The starting design is an antibody Fv directed at a bacterial YlxP-like protein.

Target sequence: MKNNTCIIGSLVFEIEIPDAFSLKEKRRVLNSLKTKIKNKFNVSISEIGEKDIWNRSVLAVVTVSDSRNFVDEILQKVVNFFENFAYINILSIREEIL

Starting design: VH: QVQLVQSGAEVKKPGSSVKVSCKASGYSITEQRLHWVRQAPGQGLEWIGYIIDFGGRIEYNQKFKDKATITADESTNTAYMELSSLRSEDTAVYYCARLQIYGSYWGQGTLVTVSS VL: DIQMTQSPSTLSASVGDRVTITCSASSSVNFLHWYQQKPGKAPKLLIYTASNLESGVPARFSGSGSGTEFTLTISSLQPDDFATYYCHQISSARGTFGQGTKVEVK

This is the structural model for those sequences.
């Protein structure tokens, strides 16, 4: 009998980095964000778009659990973390739970 | 559970100052923007400003930049807003709030009455 | 800062009416919320990110719109819905409110 629940949650953020004026400055901000997110949450995070644009990025965040409520909670906490990360502005969020 | 509990109502004379407190529980004020919003009697909501201690950023609505001073004390998990040189038009309910993309939390409001 | 303008300022309605409130922004808004406020109470979040119902909010409330134009709709007004409604943009952290729409008994 197989009732193994696998809930996958994802977030795709489009962000602006208003104080970045080079790809090096952008990477410093993104690396700080990625490191803090990975240290605080059990998630995977990657830049998936706008990689060659100094002041923009598209970041994907993914988590997995057997509980839909836990996935919802983690995604909300991640959004809250991005929202309070002072070096970026969020332009859009796409959330998906599979 | 997140709660924002504000200090009690104040009656003040013109020309004086008042400091309203907002004690947070259920989270650390160093991690979240905390906003101040006022509502004069019979009027709408006006954004005053916010503080976020993470990164040390304070932003003010230009209208209130010379009227309000927002601070925070991490050791007591409490934010403050001081209003200076009070005038009768400063009479309002003052709220502290977390205003987030996925929700909001509001203090109960603090009535400040300025009367001669 | 982005200015938010609500229409109408006051609306007289009867129980059962469909009520529509609009909110216009001076420039494009990424995230817009709708609040309900009753006298002596803090604002209560109804709709977040233009169209999503907050937990515990009745299904008769709905929101729509993007960019600079947004709408709050109450499909069949109930006695509990007589209140003042505010839109609020949160996109720039320097959030601003509409001036409010008072929905009152006809």
């Amino acid at each position: 009998m197989k009732n193994n629940t696998c809930i996958i949650g994802s977030l795709v953020f489009e962000i602006e980095i208003p104080d970045a004026f080079s790809l090096k400055e952008k990477r410093r901000v993104l690396n700080s964000l990625k490191t803090k997110i990975k240290n605080k949450f059990n998630v995977s995070i990657s830049e998936i778009g706008e990689k060659d644009i100094w002041n923009r990025s598209v970041l994907a965040v993914v988590t997995v659990s057997d509980s839909r409520n836990f996935v919802d909670e983690i995604l909300q906490k991640v959004v809250n973390f991005f929202e309070n990360f002072a070096y970026i502005n969020i332009l859009s969020i796409r959330e998906e739970i599979l | 559970q997140v709660q924002l509990v504000q200090s009690g109502a104040e009656v003040k004379k013109p020309g004086s100052s008042v400091k309203v407190s907002c004690k947070a529980s259920g989270y650390s004020i160093t991690e979240q923007r905390l906003h101040w919003v006022r509502q004069a009697p019979g009027q709408g909501l006006e954004w005053i400003g916010y503080i976020i201690d993470f990164g040390g950023r304070i932003e003010y609505n230009q209208k209130f930049k010379d009227k309000a001073t927002i601070t925070a004390d991490e050791s007591t998990n409490t934010a403050y807003m001081e209003l200076s040189s009070l005038r009768s038009e400063d009479t309002a309910v003052y709220y502290c709030a977390r205003l987030q993309i996925y929700g909001s939390y509001w203090g109960q409001g603090t009535l400040v009455t300025v009367s001669s | 800062d982005i200015q938010m303008t609500q229409s109408p300022s006051t609306l007289s309605a009867s129980v059962g009416d469909r009520v529509t409130i609009t909110c216009s922004a001076s420039s494009s808004v990424n995230f817009l919320h709708w609040y309900q406020q009753k006298p002596g109470k803090a604002p209560k979040l109804l709709i977040y990110t233009a169209s999503n119902l907050e937990s515990g909010v009745p299904a008769r409330f709905s929101g729509s719109g993007s960019g600079t134009e947004f709408t709050l709709t109450i499909s069949s007004l109930q006695p509990d819905d007589f209140a003042t409604y505010y839109c609020h943009q949160i996109s720039s952290a320097r959030g601003t409110f509409g001036q409010g729409t008072k929905v009152e008994v006809k």

Each chain is numbered sequentially. Binder residues and swaps carry a VH or VL label, and all other residues are the target's. Structures are computed, and every outcome rests on a predicted interface rather than a measured affinity.

The Fv sits across a target helix and a neighboring strand. On the helix, VH Q32 hydrogen-bonds to N80 and N84, VH R33 to E83 and N84, and VH I52 rests against N84. VH I101 contacts E83 and I93, while VH Y102 lies over Q76 and V79 and hydrogen-bonds to E95. VL N30 touches L91, and VL F31 covers the strand from I90 to I93.

## Trial 1: VH 100

With VH Q100L, predicted binding is weakened relative to the starting design, which remains the current lead. Both side chains only graze the helix, but VH Q32 loses its hydrogen bonds to N80 and N84. That indirect loss plausibly outweighs a new contact between VH F54 and Y87.

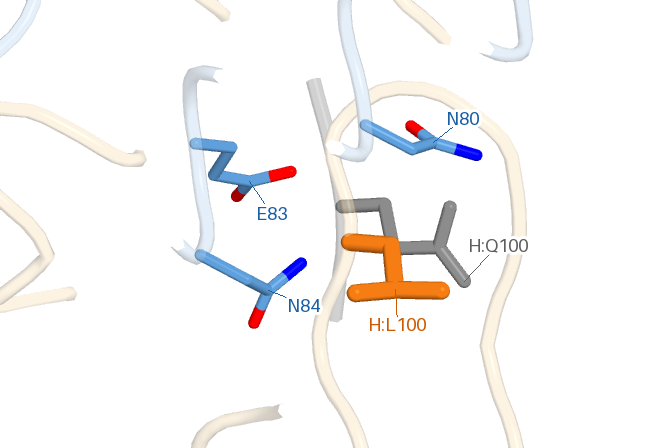
VH Q100L near N80, E83 and N84, with the old side chain gray, the new one orange and target residues blue. Here and below, any dashes link polar atoms that lie close in one sampled model; the text goes by what most predictions agree on, which may be fewer bonds.

## Trial 2: VH 33

If we introduce VH R33K, the prediction is tighter binding, and this variant becomes the current lead. Like arginine, lysine hydrogen-bonds to the E83 backbone and uses its own backbone to bond to N84. VH R57 now rests on A86, so the slimmer side chain may let neighboring loops settle closer.

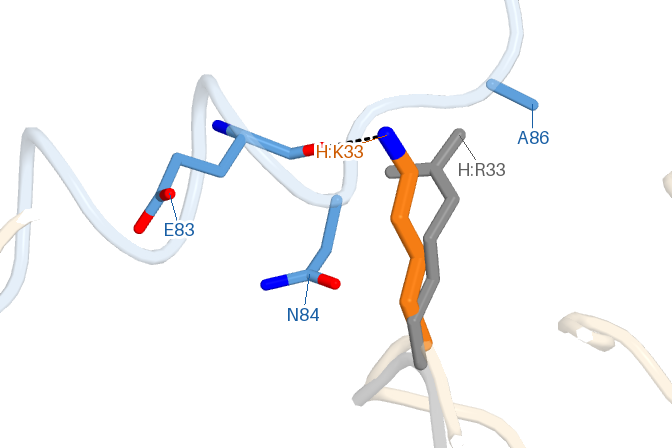
VH R33K with E83, N84 and A86.

## Trial 3: VH 32

The computed call for VH Q32R is a large loss, and the swap is dropped. Glutamine's amide can both donate and accept hydrogen bonds, which suits N80 and N84. The longer arginine side chain, only a donor, bonds to neither and merely brushes N84.

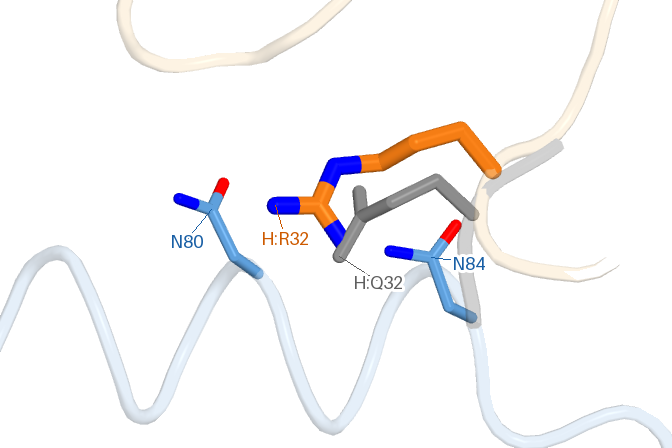
VH Q32R beside N80 and N84.

## Trial 4: VH 102 and VL 31

With VH Y102D and VL F31S, predicted binding is greatly weakened, and neither swap is kept. No reliable pose emerges. The pair removes aromatic cover from V79, I90 and I93 and may put a negative charge near E95, but the individual effects cannot be separated.

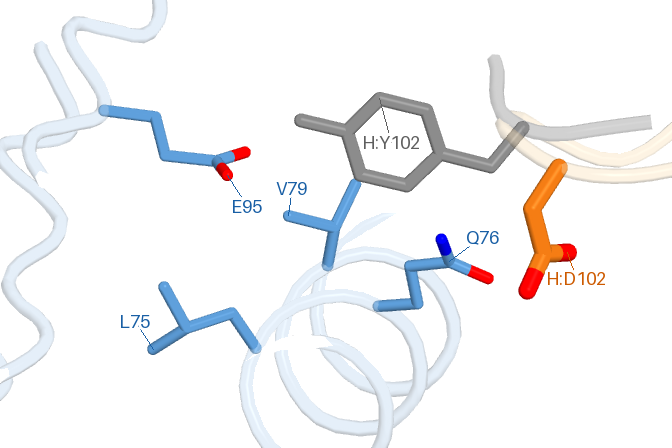
VH Y102D, overlaid on the earlier pose, with L75, Q76, V79 and E95.

## Trial 5: VH 33 and 100

Introducing VH K33H with VH Q100R gives far looser predicted binding, so the current lead stands. The Fv has no dependable placement. Histidine may be too short to reach the E83 backbone as lysine does, or arginine may crowd the helix near N80.

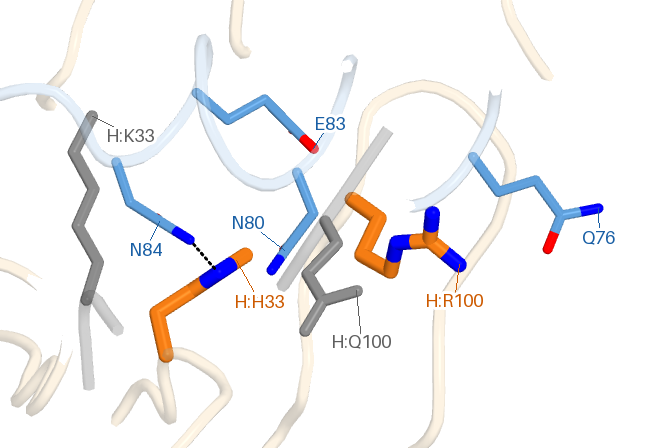
VH K33H and VH Q100R with Q76, N80, E83 and N84.

## Trial 6: VH 57

The computed call for VH R57K is essentially no change, and arginine stays. Arginine lies against A86 and hydrogen-bonds to its backbone, whereas lysine only skims A86 and N89. These loop contacts appear dispensable.

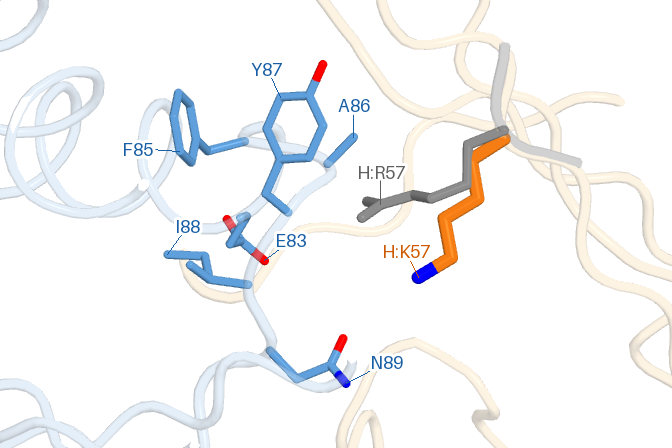
VH R57K beside E83 and the stretch from F85 to N89.

## Trial 7: VL 92

With VL S92I, predicted binding is about unchanged, and the swap is not adopted. Serine's hydrogen bond and packing with N89 give way to a faint contact between isoleucine and L91, suggesting that this position contributes little.

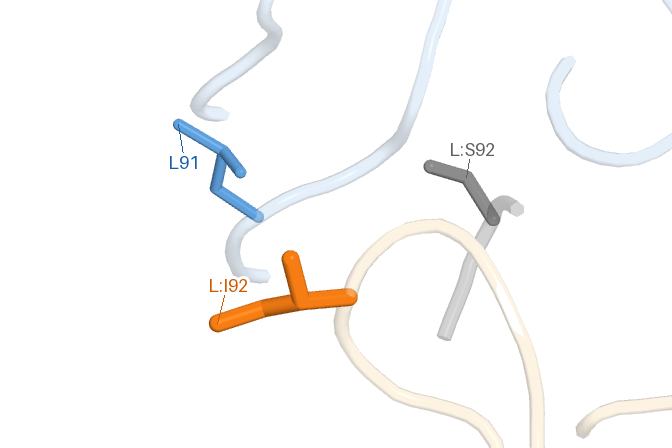
VL S92I near L91, with the old binder overlaid on the new pose.

## Trial 8: VH 52

If we introduce VH I52E, the model predicts much looser binding, so isoleucine is retained. Glutamate largely gives up the packing on N84, and VH R57 no longer rests on A86, although VH Q100 gains a hydrogen bond to N80. A carboxylate is probably costly to bury where a nonpolar side chain fits.

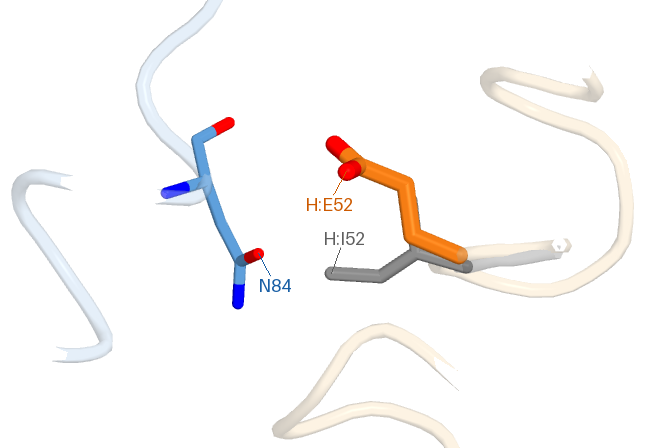
VH I52E near N84, with the old binder overlaid on the new pose.

## Trial 9: VH 31 and 52

The computed call for VH E31D with VH I52L is a gain, and both swaps enter the current lead. VH 31 stays at the fringe of N84. Leucine keeps the packing on N84 and extends it to A86, while VH R57 gains a hydrogen bond to N89. A better nonpolar fit is plausible, but neither swap is tested alone.

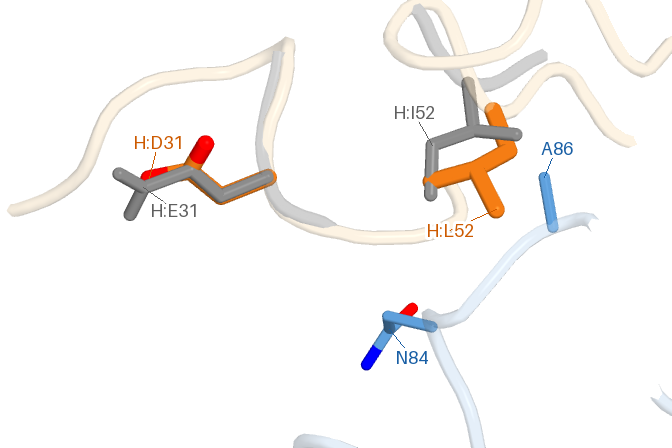
VH I52L and VH E31D with N84 and A86.

## Trial 10: VH 32 and 102

With VH Q32Y and VH Y102R, predicted binding is weakened, and both are discarded. The new tyrosine lies against N80 and N84 without glutamine's hydrogen bonds, and VH K33 loses its bond to the E83 backbone. Arginine keeps the packing on Q76 and V79 and forms a salt bridge with E95, while VH I101 trades V79 for I90 and I93. The new contacts apparently fail to offset those lost on the helix.

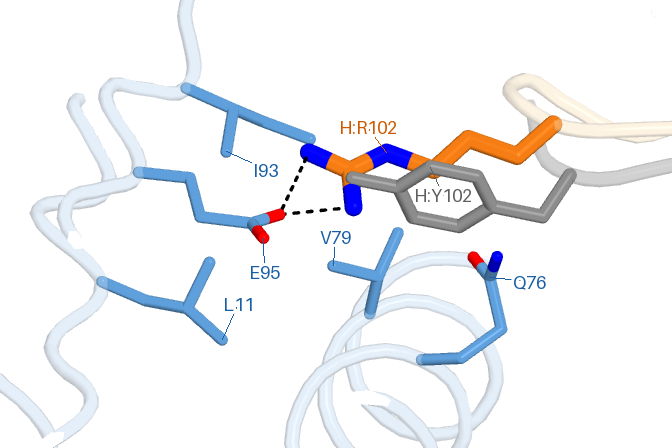
VH Y102R with L11, Q76, V79, I93 and E95.

## Trial 11: VH 57 and 102

Introducing VH R57K with VH Y102R leaves predicted binding roughly steady, and the current lead is kept. Lysine gives up the hydrogen bonds to A86 and N89. Arginine at VH 102 still lies on Q76 but now forms a salt bridge with D72. Its tolerance here suggests, without proving, that VH Q32Y drives the loss in trial 10.

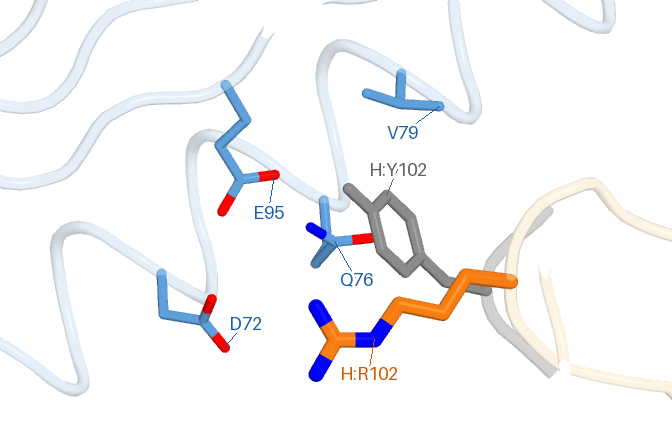
VH Y102R with D72, Q76, V79 and E95.

## Trial 12: VL 90

The computed call for VL I90Y is no appreciable change, and it is not carried forward. Isoleucine has no persistent target contact, while tyrosine reaches E83 with a hydrogen bond. That bond may only repay the cost of displacing water from the carboxylate.

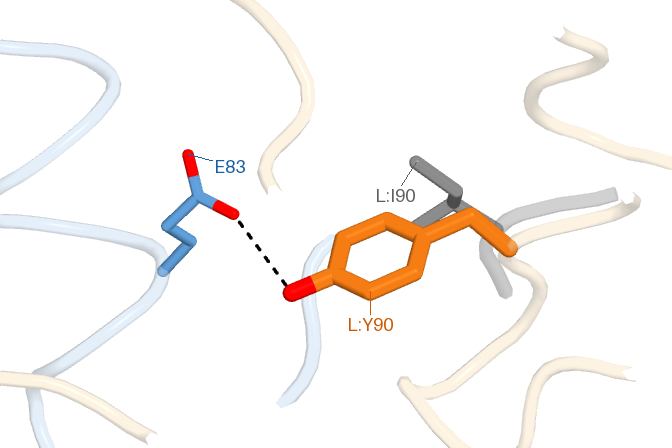
VL I90Y beside E83.

## Trial 13: VH 32

With VH Q32R, now applied to the updated lead, predicted binding is greatly weakened, and glutamine stays. Arginine hydrogen-bonds to N84 but not N80, and the Fv adopts a different pose. The long, charged side chain seems to fit the original arrangement poorly.

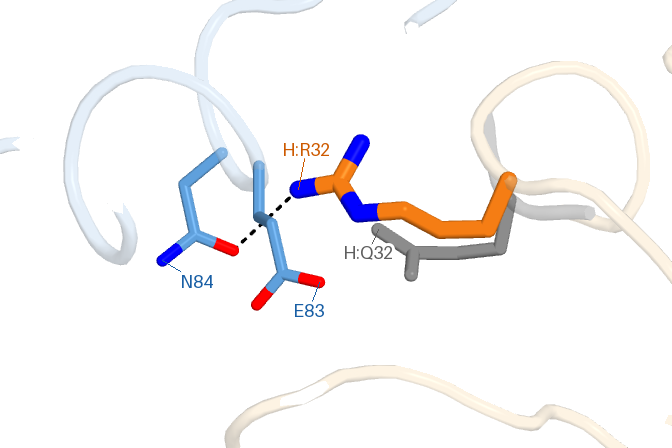
VH Q32R with E83 and N84, the old binder overlaid on the new pose.

## Trial 14: VH 32 and 102

If we introduce VH Q32H and VH Y102I, the prediction is looser binding, and neither is retained. Histidine bonds to and rests against N84 but loses N80. Isoleucine preserves the packing on Q76 and V79 but cannot hydrogen-bond to E95. Either loss could be responsible, and an added contact between VH I101 and I93 does not compensate.

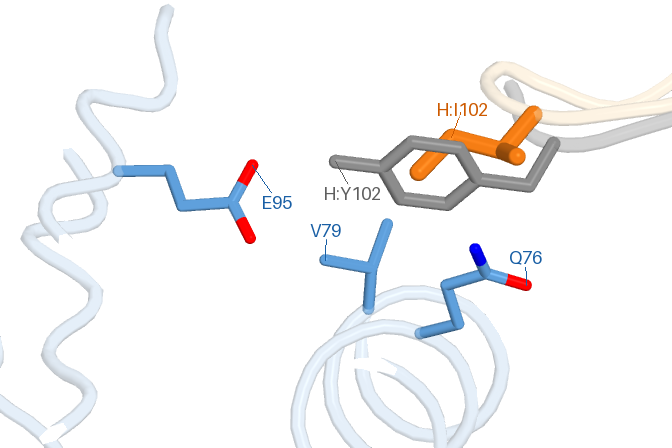
VH Y102I with Q76, V79 and E95.

## Trial 15: VL 93

The computed call for VL A93S is little or no change, so alanine remains. Neither residue keeps contact with the target, leaving the added hydroxyl no evident partner there.

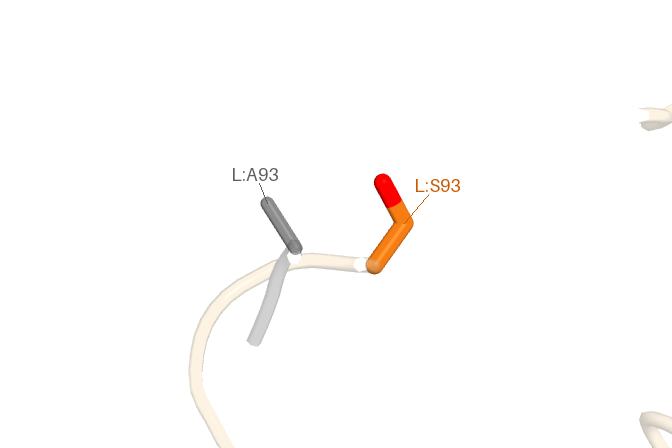
VL A93S, with no target residue close enough to draw.

## Trial 16: VL 95

With VL G95N, predicted binding is improved, and the variant becomes the current lead. Neither residue makes a lasting target contact, so the contacts do not explain the gain. Replacing glycine might stiffen CDR-L3, but that is conjecture.

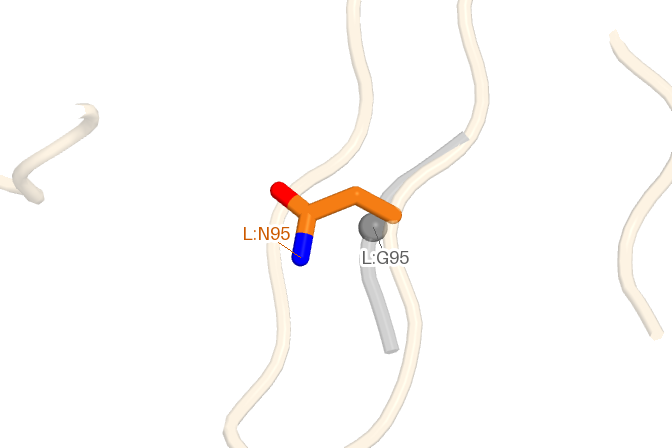
VL G95N, with no target residue within drawing range.

## Trial 17: VH 101

Introducing VH I101G gives far looser predicted binding, and the swap is rejected. Isoleucine packs against V79 and E83 while its backbone hydrogen-bonds to E83. Glycine yields no credible pose, probably because it removes that packing and loosens CDR-H3.

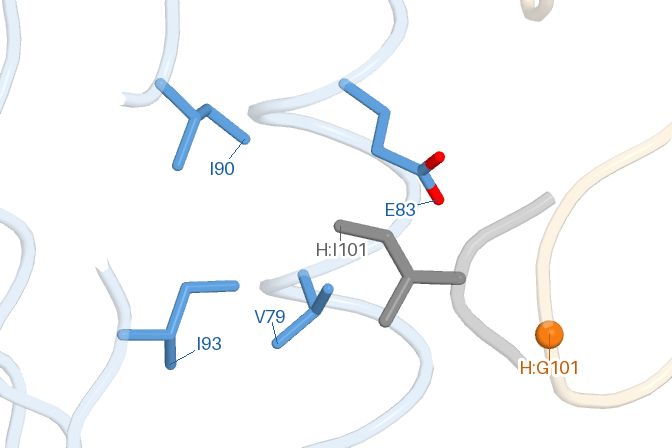
VH I101G, overlaid on the earlier pose, with V79, E83, I90 and I93.

## Final design

The best design carries VH E31D, VH R33K, VH I52L and VL G95N. It is predicted to bind far better than the start, with a confidently modelled interface.

Final sequences: VH: QVQLVQSGAEVKKPGSSVKVSCKASGYSITDQKLHWVRQAPGQGLEWIGYILDFGGRIEYNQKFKDKATITADESTNTAYMELSSLRSEDTAVYYCARLQIYGSYWGQGTLVTVSS VL: DIQMTQSPSTLSASVGDRVTITCSASSSVNFLHWYQQKPGKAPKLLIYTASNLESGVPARFSGSGSGTEFTLTISSLQPDDFATYYCHQISSARNTFGQGTKVEVK

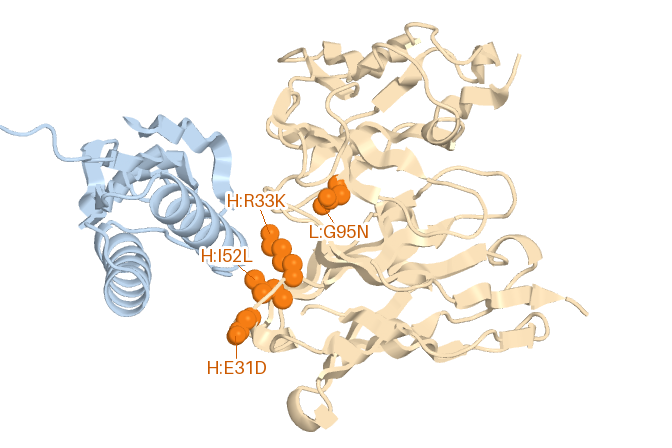
The final complex, with the target pale blue, the binder pale orange and side chains that differ from the start as orange spheres.

## What the target wants

The predictions favor a close fit to the helix around V79, N80, E83 and N84. They favor glutamine at VH 32 to bridge N80 and N84, lysine at VH 33 to reach the E83 backbone, and a branched nonpolar side chain at both VH 52 and VH 101. VH 102 suits a large residue that covers Q76 and reaches an acidic neighbor, as tyrosine and arginine can. VL F31 covers I90 and I93, although its contribution is never isolated. Asparagine is favored over glycine at VL 95 for reasons that remain unclear.

The swaps tried at VH 57 and VL 90, 92 and 93 make little predicted difference. The predictions argue against arginine at VH 32, glutamate at VH 52, leucine at VH 100 and glycine at VH 101. They also disfavor combining VH K33H with VH Q100R, or replacing both VH Y102 and VL F31 with small polar residues.